Client: How does this starting nanobody sit on its target, a YokE-like PH domain-containing protein from Enterococcaceae?

Target: MNEKQLRNKIKNEVGVDLFTGLLKTVAPNISENDYIVSAFDCQHNTTKGSDLALVVATDTKILIATDRFFKKNDLQIINKSQITDMYTADSLFKKHLIIRTNNRTFKIVKIKQNKQLANLISAF

Starting nanobody: QVQLVESGGGLVQAGGSLRLSCAASGRTSSILIVGWFRQAPGKERESVAAILWRDGTAHYADSVKGRFTISRDNSKNTVYLQMNSLKPEDTAVYYCAAATGGYSSKAEYYNYWGQGTQVTVSS

In silico complex, binder last:
């Protein structure tokens, strides 16, 4: 689907209205049959620091889009079956989301919609 | 409906510092993100740094991380770019821009632009 369709689907299914340009990066990988369980603005912590990010989770997968300055945006798609561990860690009134797979760890910080984080944890 | 005016550009020796300012006026409550962009001769415009208007969250291109700091003065509608440890490759026209309809590091999301200020770093 396109950016506008995904924004409306997120608003309808999880009640949050997101304005991030990363919707354009995620949208081609969401179909009408996907059921969105969570979506939130955040940052993706990498070796060089943190970049603007968008998490969209369906009942079967987590999509992490990252705004790469001066580069093409990045998209990581994690199927539910690939997740070996997923939890939150507290740091100074803020929760970090950690997602582990067999070969990678994803660190998500500065989560903007805390209710959406709780929804994600509940669904996975 | 938003006007942006840059200042603080100039000539500086390699290793030196400059502070750019971006004064915003008009409907500044509609701003979601302010970004600094730069364009060197013969190159495409690139994003340098951005700051979310309401919470002050800052983001940086890899090439400037650790050397540049973007900030906002909460009592003024002014965004700053503190540029330290300047290199000749930082030479460019620097533009301040604001986005009101959506936010991204990508220039196409910014609908208000300043006039640009020249930064020249000599070796």
């Amino acid at each position: 689907m396109n950016e506008k369709q995904l924004r409306n689907k997120i608003k309808n299914e999880v009640g949050v209205d997101l304005f991030t340009g990363l919707l354009k990066t995620v949208a081609p990988n969401i179909s009408e049959n996907d059921y969105i369980v969570s979506a939130f603005d955040c940052q993706h912590n990498t070796t060089k620091g943190s970049d603007l990010a968008l998490v969209v989770a369906t009942d079967t997968k987590i999509l992490i889009a990252t705004d790469r300055f001066f580069k093409k945006n990045d998209l990581q798609i994690i199927n539910k079956s690939q997740i070996t561990d997923m939890y939150t860690a507290d740091s100074l009134f803020k929760k970090h989301l950690i997602i582990r797979t067999n070969n990678r760890t994803f660190k998500i910080v500065k989560i903007k919609q805390n209710k959406q984080l709780a929804n994600l944890i509940s669904a996975f | 409906q938003v006007q942006l005016v840059e200042s603080g550009g100039g000539l500086v020796q390699a290793g030196g510092s400059l502070r750019l300012s971006c004064a915003a006026s008009g409907r500044t409550s509609s701003i979601l993100i302010v970004g600094w962009f730069r364009q060197a001769p013969g190159k495409e415009r690139e994003s340098v740094a951005a700051i979310l208007w309401r919470d002050g969250t800052a983001h940086y291109a890899d090439s400037v991380k650790g050397r540049f700091t973007i900030s906002r003065d909460n009592s003024k509608n002014t965004v700053y770019l503190q540029m330290n440890s300047l290199k000749p490759e930082d030479t460019a026209v620097y533009y301040c821009a604001a986005a009101t309809g959506g936010y991204s590091s990508k220039a196409e999301y910014y609908n208000y632009w300043g006039q640009g200020t020249q930064v020249t770093v000599s070796s």

Consultant: Mainly through CDR3. Its Y103 pairs backbones with target F19 and G21, rests against F19, T20 and L52, and hydrogen-bonds to D41. Binder S104, S105 and K106 converge on target D67. In CDR2, D55 forms a salt bridge with target K112, while the framework meets target F69 and F70. Numbering is sequential along each chain. Every structure and binding effect here is computed, not measured.

Client: Call the best design so far the reference. In the first round, which binds more strongly, G101S or the reference?

Consultant: Neither; they are predicted to be about equivalent, so the swap is dropped. Glycine and serine both just graze target F19 from this CDR3 position. Binder L32 settles against F19, without evident benefit.

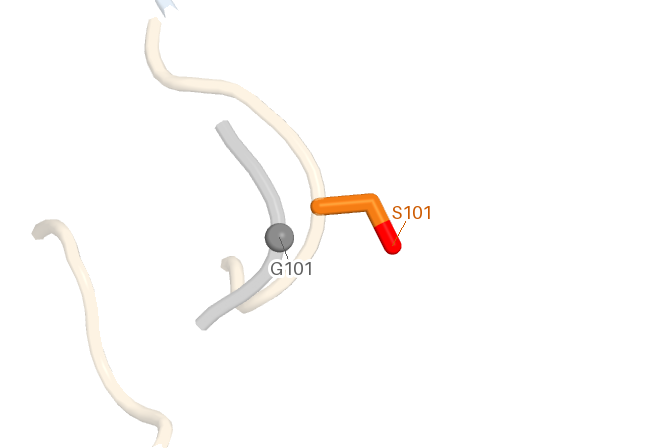
G101S, with the old side chain gray and the new orange; target residues, blue in close-ups, are too distant to appear here. Here and below, any dashes link polar atoms that lie close in one sampled model; only those that persist from model to model count as bonds in the text.

Client: If the reference acquires T57S+S104R+K106S, which way does binding move?

Consultant: Sharply downward, by prediction, with no reliable pose. Binder T57 in CDR2 only brushes the target, but S104 hydrogen-bonds to target D67 and K106 forms a salt bridge with it. Disturbing that cluster is a plausible cause, though the swaps aren't separated.

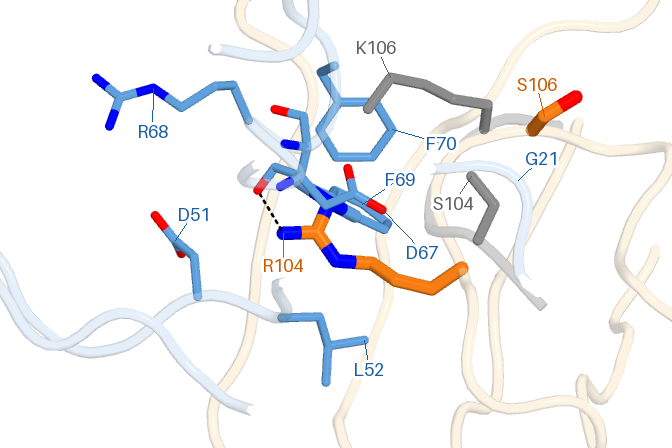
S104R and K106S near target D67, R68 and F69.

Client: Is D55E+S104P+K106R beneficial?

Consultant: No, it is predicted to be very detrimental, and its placement is uncertain. The charges survive, but longer side chains may misalign the salt bridges to target K112 and D67. Proline also removes the hydroxyl at binder 104 and constrains the loop.

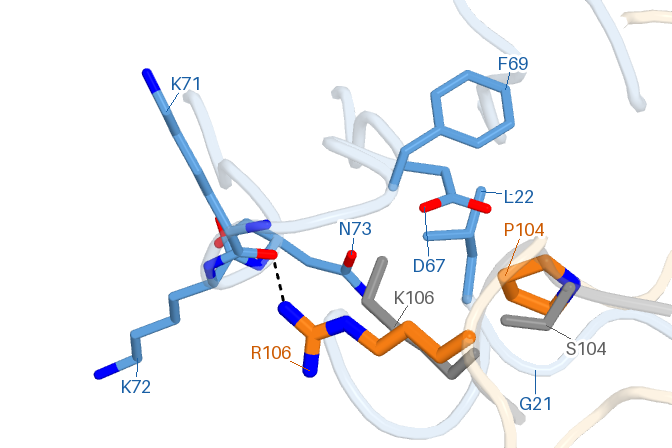
K106R and S104P near target D67, K71 and N73.

Client: True or false: with T57R, the nanobody binds less well than the reference.

Consultant: True, predicted binding falls. The threonine lies just within reach of target Q43, K110 and K112. Those lysines might repel arginine, but there is no dependable pose to confirm it.

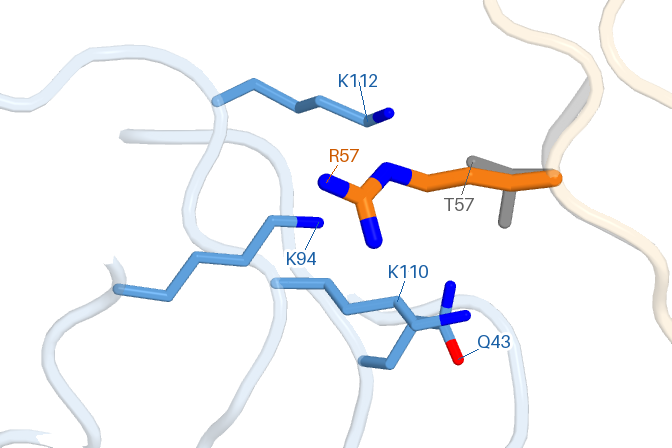
T57R laid onto the earlier pose, near target Q43, K110 and K112.

Client: Rank G102L+Y103N+S105G against the reference.

Consultant: The reference is predicted to bind more strongly, and the variant can't be placed with confidence. Asparagine lacks the ring that lies against target F19, T20 and L52, and glycine lacks the hydroxyl offered to target D67. The effect of G102L, beside target F19, can't be read separately.

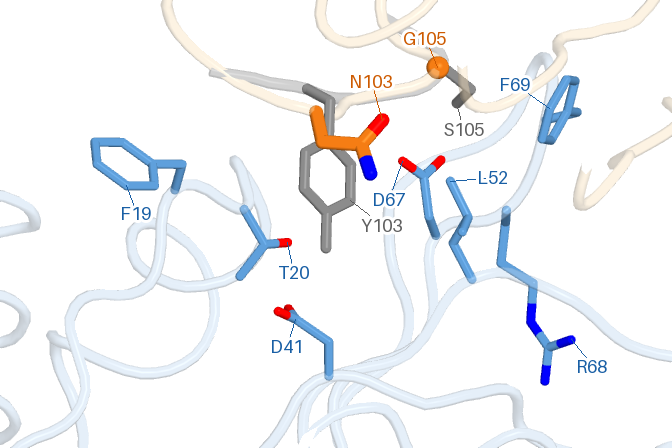
Y103N and S105G laid onto the earlier pose, near target F19, D41 and D67.

Client: Suppose the reference takes D55Q. Where does binding go?

Consultant: Downward, the prediction says. The pose is unresolved, but neutral glutamine cannot keep the salt bridge to target K112, which suggests the charge matters.

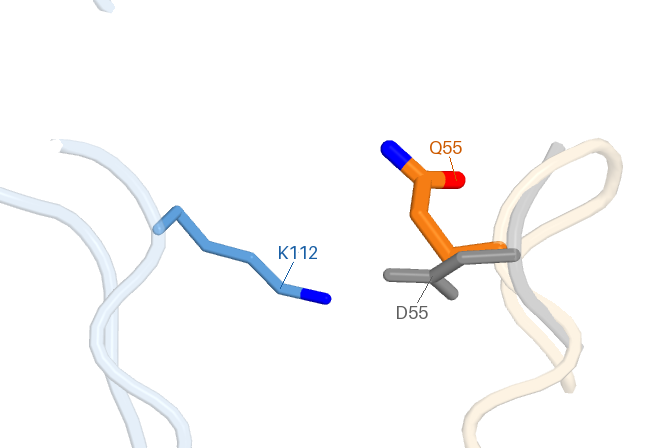
D55Q laid onto the earlier pose, beside target K112.

Client: Can T57Y+H59L+G102L be regarded as beneficial?

Consultant: Yes, the predicted gain is large, and this becomes the reference. Binder Y57 reaches further than threonine, lying against target Q43 and L52 and hydrogen-bonding to Q43 and the S50 backbone. Binder L59 gives up histidine's contacts with target Q43 and D51 but keeps the nonpolar L52 and F69. Binder L102 covers target F19, T20 and G21, where glycine offered little. Better hydrophobic packing may explain it, but no single swap can take the credit.

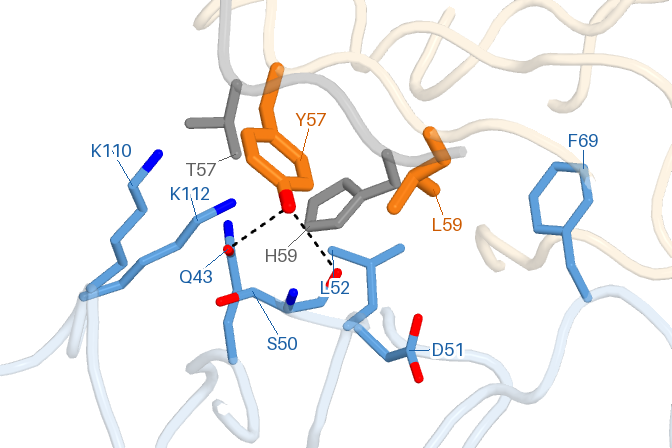
H59L and T57Y near target Q43, S50, L52 and F69.

Client: True or false: adding L59R weakens binding.

Consultant: False; it is expected to bind about as well, and L59 stays. Arginine keeps target F69 and trades packing on target L52 for a salt bridge with D51, while binder Y57 loses its hydrogen bond to target Q43. Gains and losses may cancel.

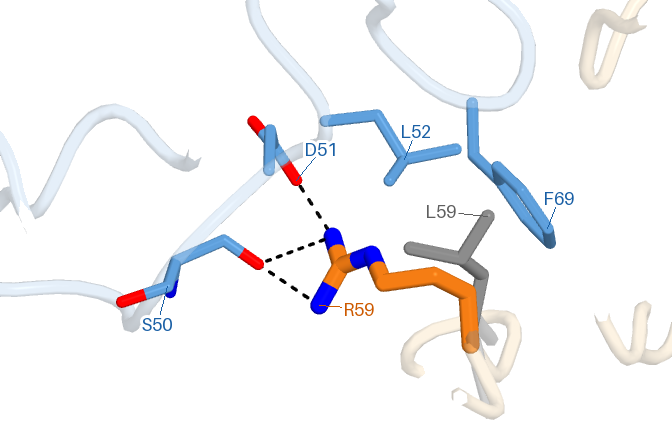
L59R near target D51, L52 and F69.

Client: Which is stronger this round, S104T or the reference?

Consultant: The reference, by a wide predicted margin. Threonine retains a hydroxyl like the one that bonds to target D67, yet no trustworthy pose emerges. Perhaps its extra methyl crowds the site or distorts the loop.

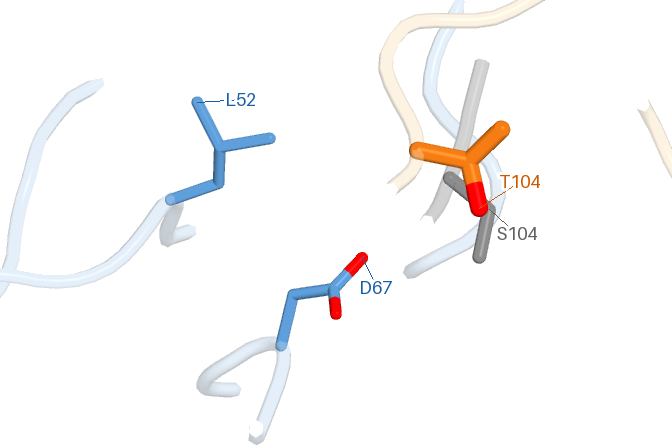
S104T beside target L52 and D67.

Client: If the reference gains Y57L, which direction does binding take?

Consultant: Upward, by prediction, making this the new reference. Leucine still rests on target Q43 but loses tyrosine's hydrogen bonds and its packing against target L52. The contacts don't explain the gain, though those bonds appear dispensable.

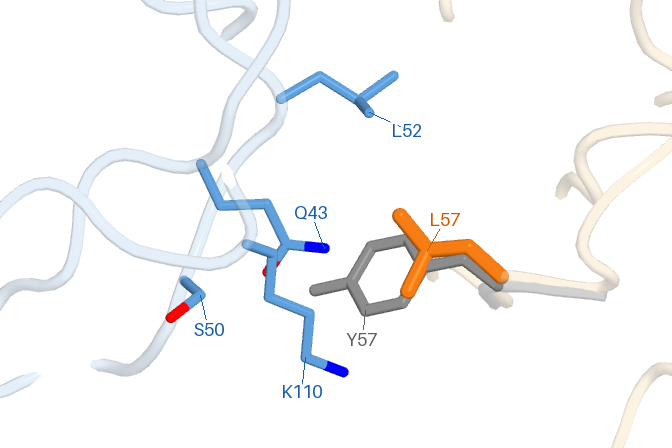
Y57L near target Q43, S50 and L52.

Client: Does Y109D help engage the target?

Consultant: No, it is predicted to hurt. This CDR3 tyrosine lies against target G21 and K24 and bonds to the G21 backbone. Aspartate substitutes a salt bridge with K24, while binder L57 loses its packing on target Q43 and binder S104 its bond to target D67. The charge pair apparently can't compensate.

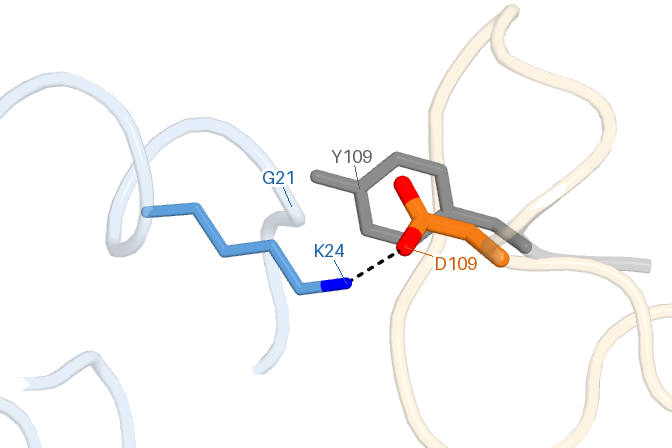
Y109D beside target G21 and K24.

Client: True or false: L52M+L59F+Y103G falls short of the reference.

Consultant: True, and far short in modelled binding, with no settled pose. Binder L52 only skims the target, and binder L59 meets target L52 and F69. Stripping away the well-connected Y103 ring is the likeliest cause, though it isn't isolated.

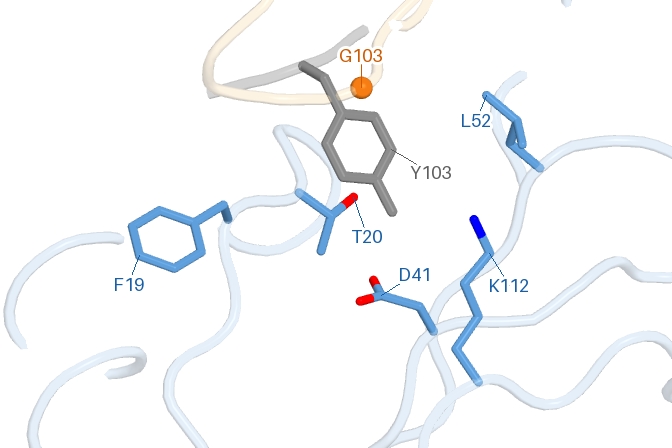
Y103G near target F19, T20, D41 and L52.

Client: How does L59F+L102W+K106W rank against the reference?

Consultant: The reference is predicted to be much stronger. Binder F59 keeps leucine's partners, and W102 exchanges target G21 for L23. W106 merely leans on target N73, losing lysine's hydrogen bonds and its salt bridge to target D67. Binder S104 also loses D67, and Y109 slips off target K24. New salt bridges, binder D62 to target K71 and binder E108 to target K24, seem unable to replace that network.

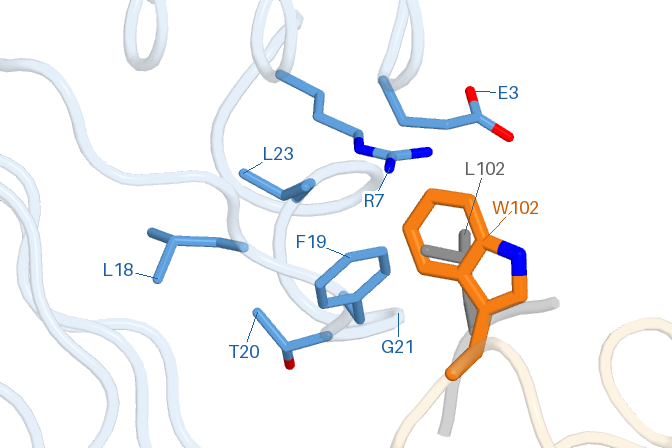
L102W near target F19, T20 and L23.

Client: What would L32I+L52I+L57E do to binding?

Consultant: Lower it steeply, according to the prediction. Binder E57 trades packing on target Q43 for a salt bridge with K112. The isoleucines lose faint contacts, I32 in CDR1 with target F19 and I52 with target K112, and binder Y109 leaves target K24. Lost packing may outweigh the new bridge, but the blame can't be divided.

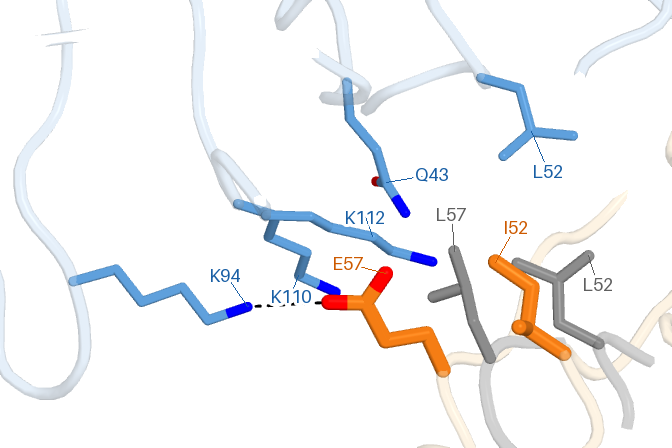
L57E and L52I near target Q43, L52 and K112.

Client: Is D55Y+L102F+S105R an advantage?

Consultant: No, it is a large predicted setback, with no clear pose. It removes the charge facing target K112 and a hydroxyl facing target D67, and adds bulk beside target F19. Any of these could contribute.

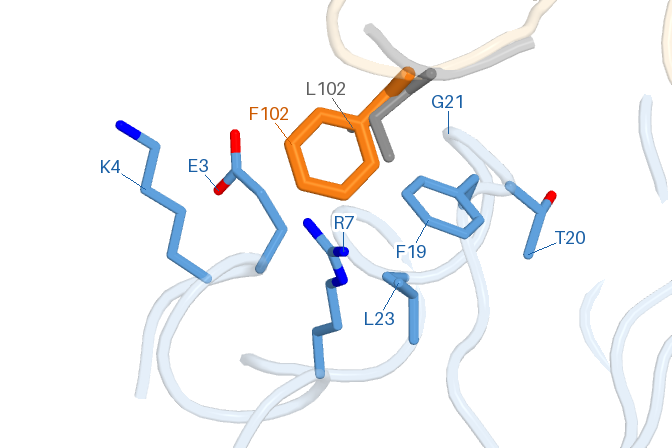
L102F near target F19, T20, G21 and L23.

Client: Which design comes out best overall?

Consultant: The one carrying T57L+H59L+G102L. It is predicted to bind far better than the start, with moderate confidence in its interface.

Final nanobody: QVQLVESGGGLVQAGGSLRLSCAASGRTSSILIVGWFRQAPGKERESVAAILWRDGLALYADSVKGRFTISRDNSKNTVYLQMNSLKPEDTAVYYCAAATGLYSSKAEYYNYWGQGTQVTVSS

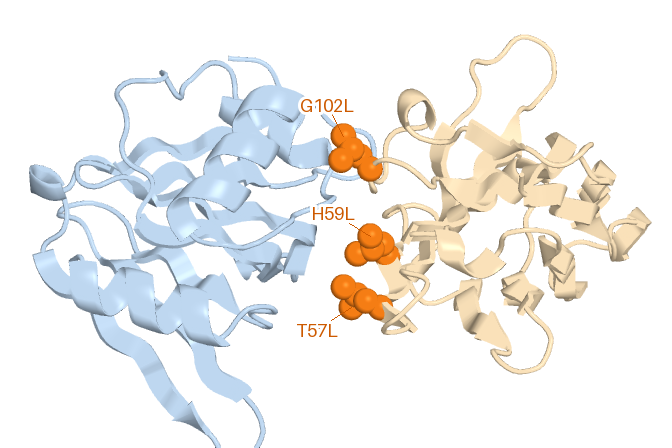
The final complex, target pale blue and binder pale orange, with side chains changed from the start as orange spheres.

Client: So what does this target want from a binder?

Consultant: The predictions favor a CDR3 that holds target D67 with serines at 104 and 105 and lysine at 106. Along target F19 to G21, they favor leucine at binder 102 and tyrosines at 103 and 109. In CDR2, they favor aspartate at 55 facing target K112, leucine at 57 against target Q43, and leucine at 59 beside target F69, although arginine is tolerated there. The framework continues to cover target F69 and F70.

Single swaps support the choices at binder 55, 57, 104 and 109; the other CDR3 preferences rest on contacts and combined swaps. The predictions disfavor even threonine at 104, glutamine at 55, arginine at 57 and aspartate at 109. They also caution against trading packing for a salt bridge, which never improves modelled binding here.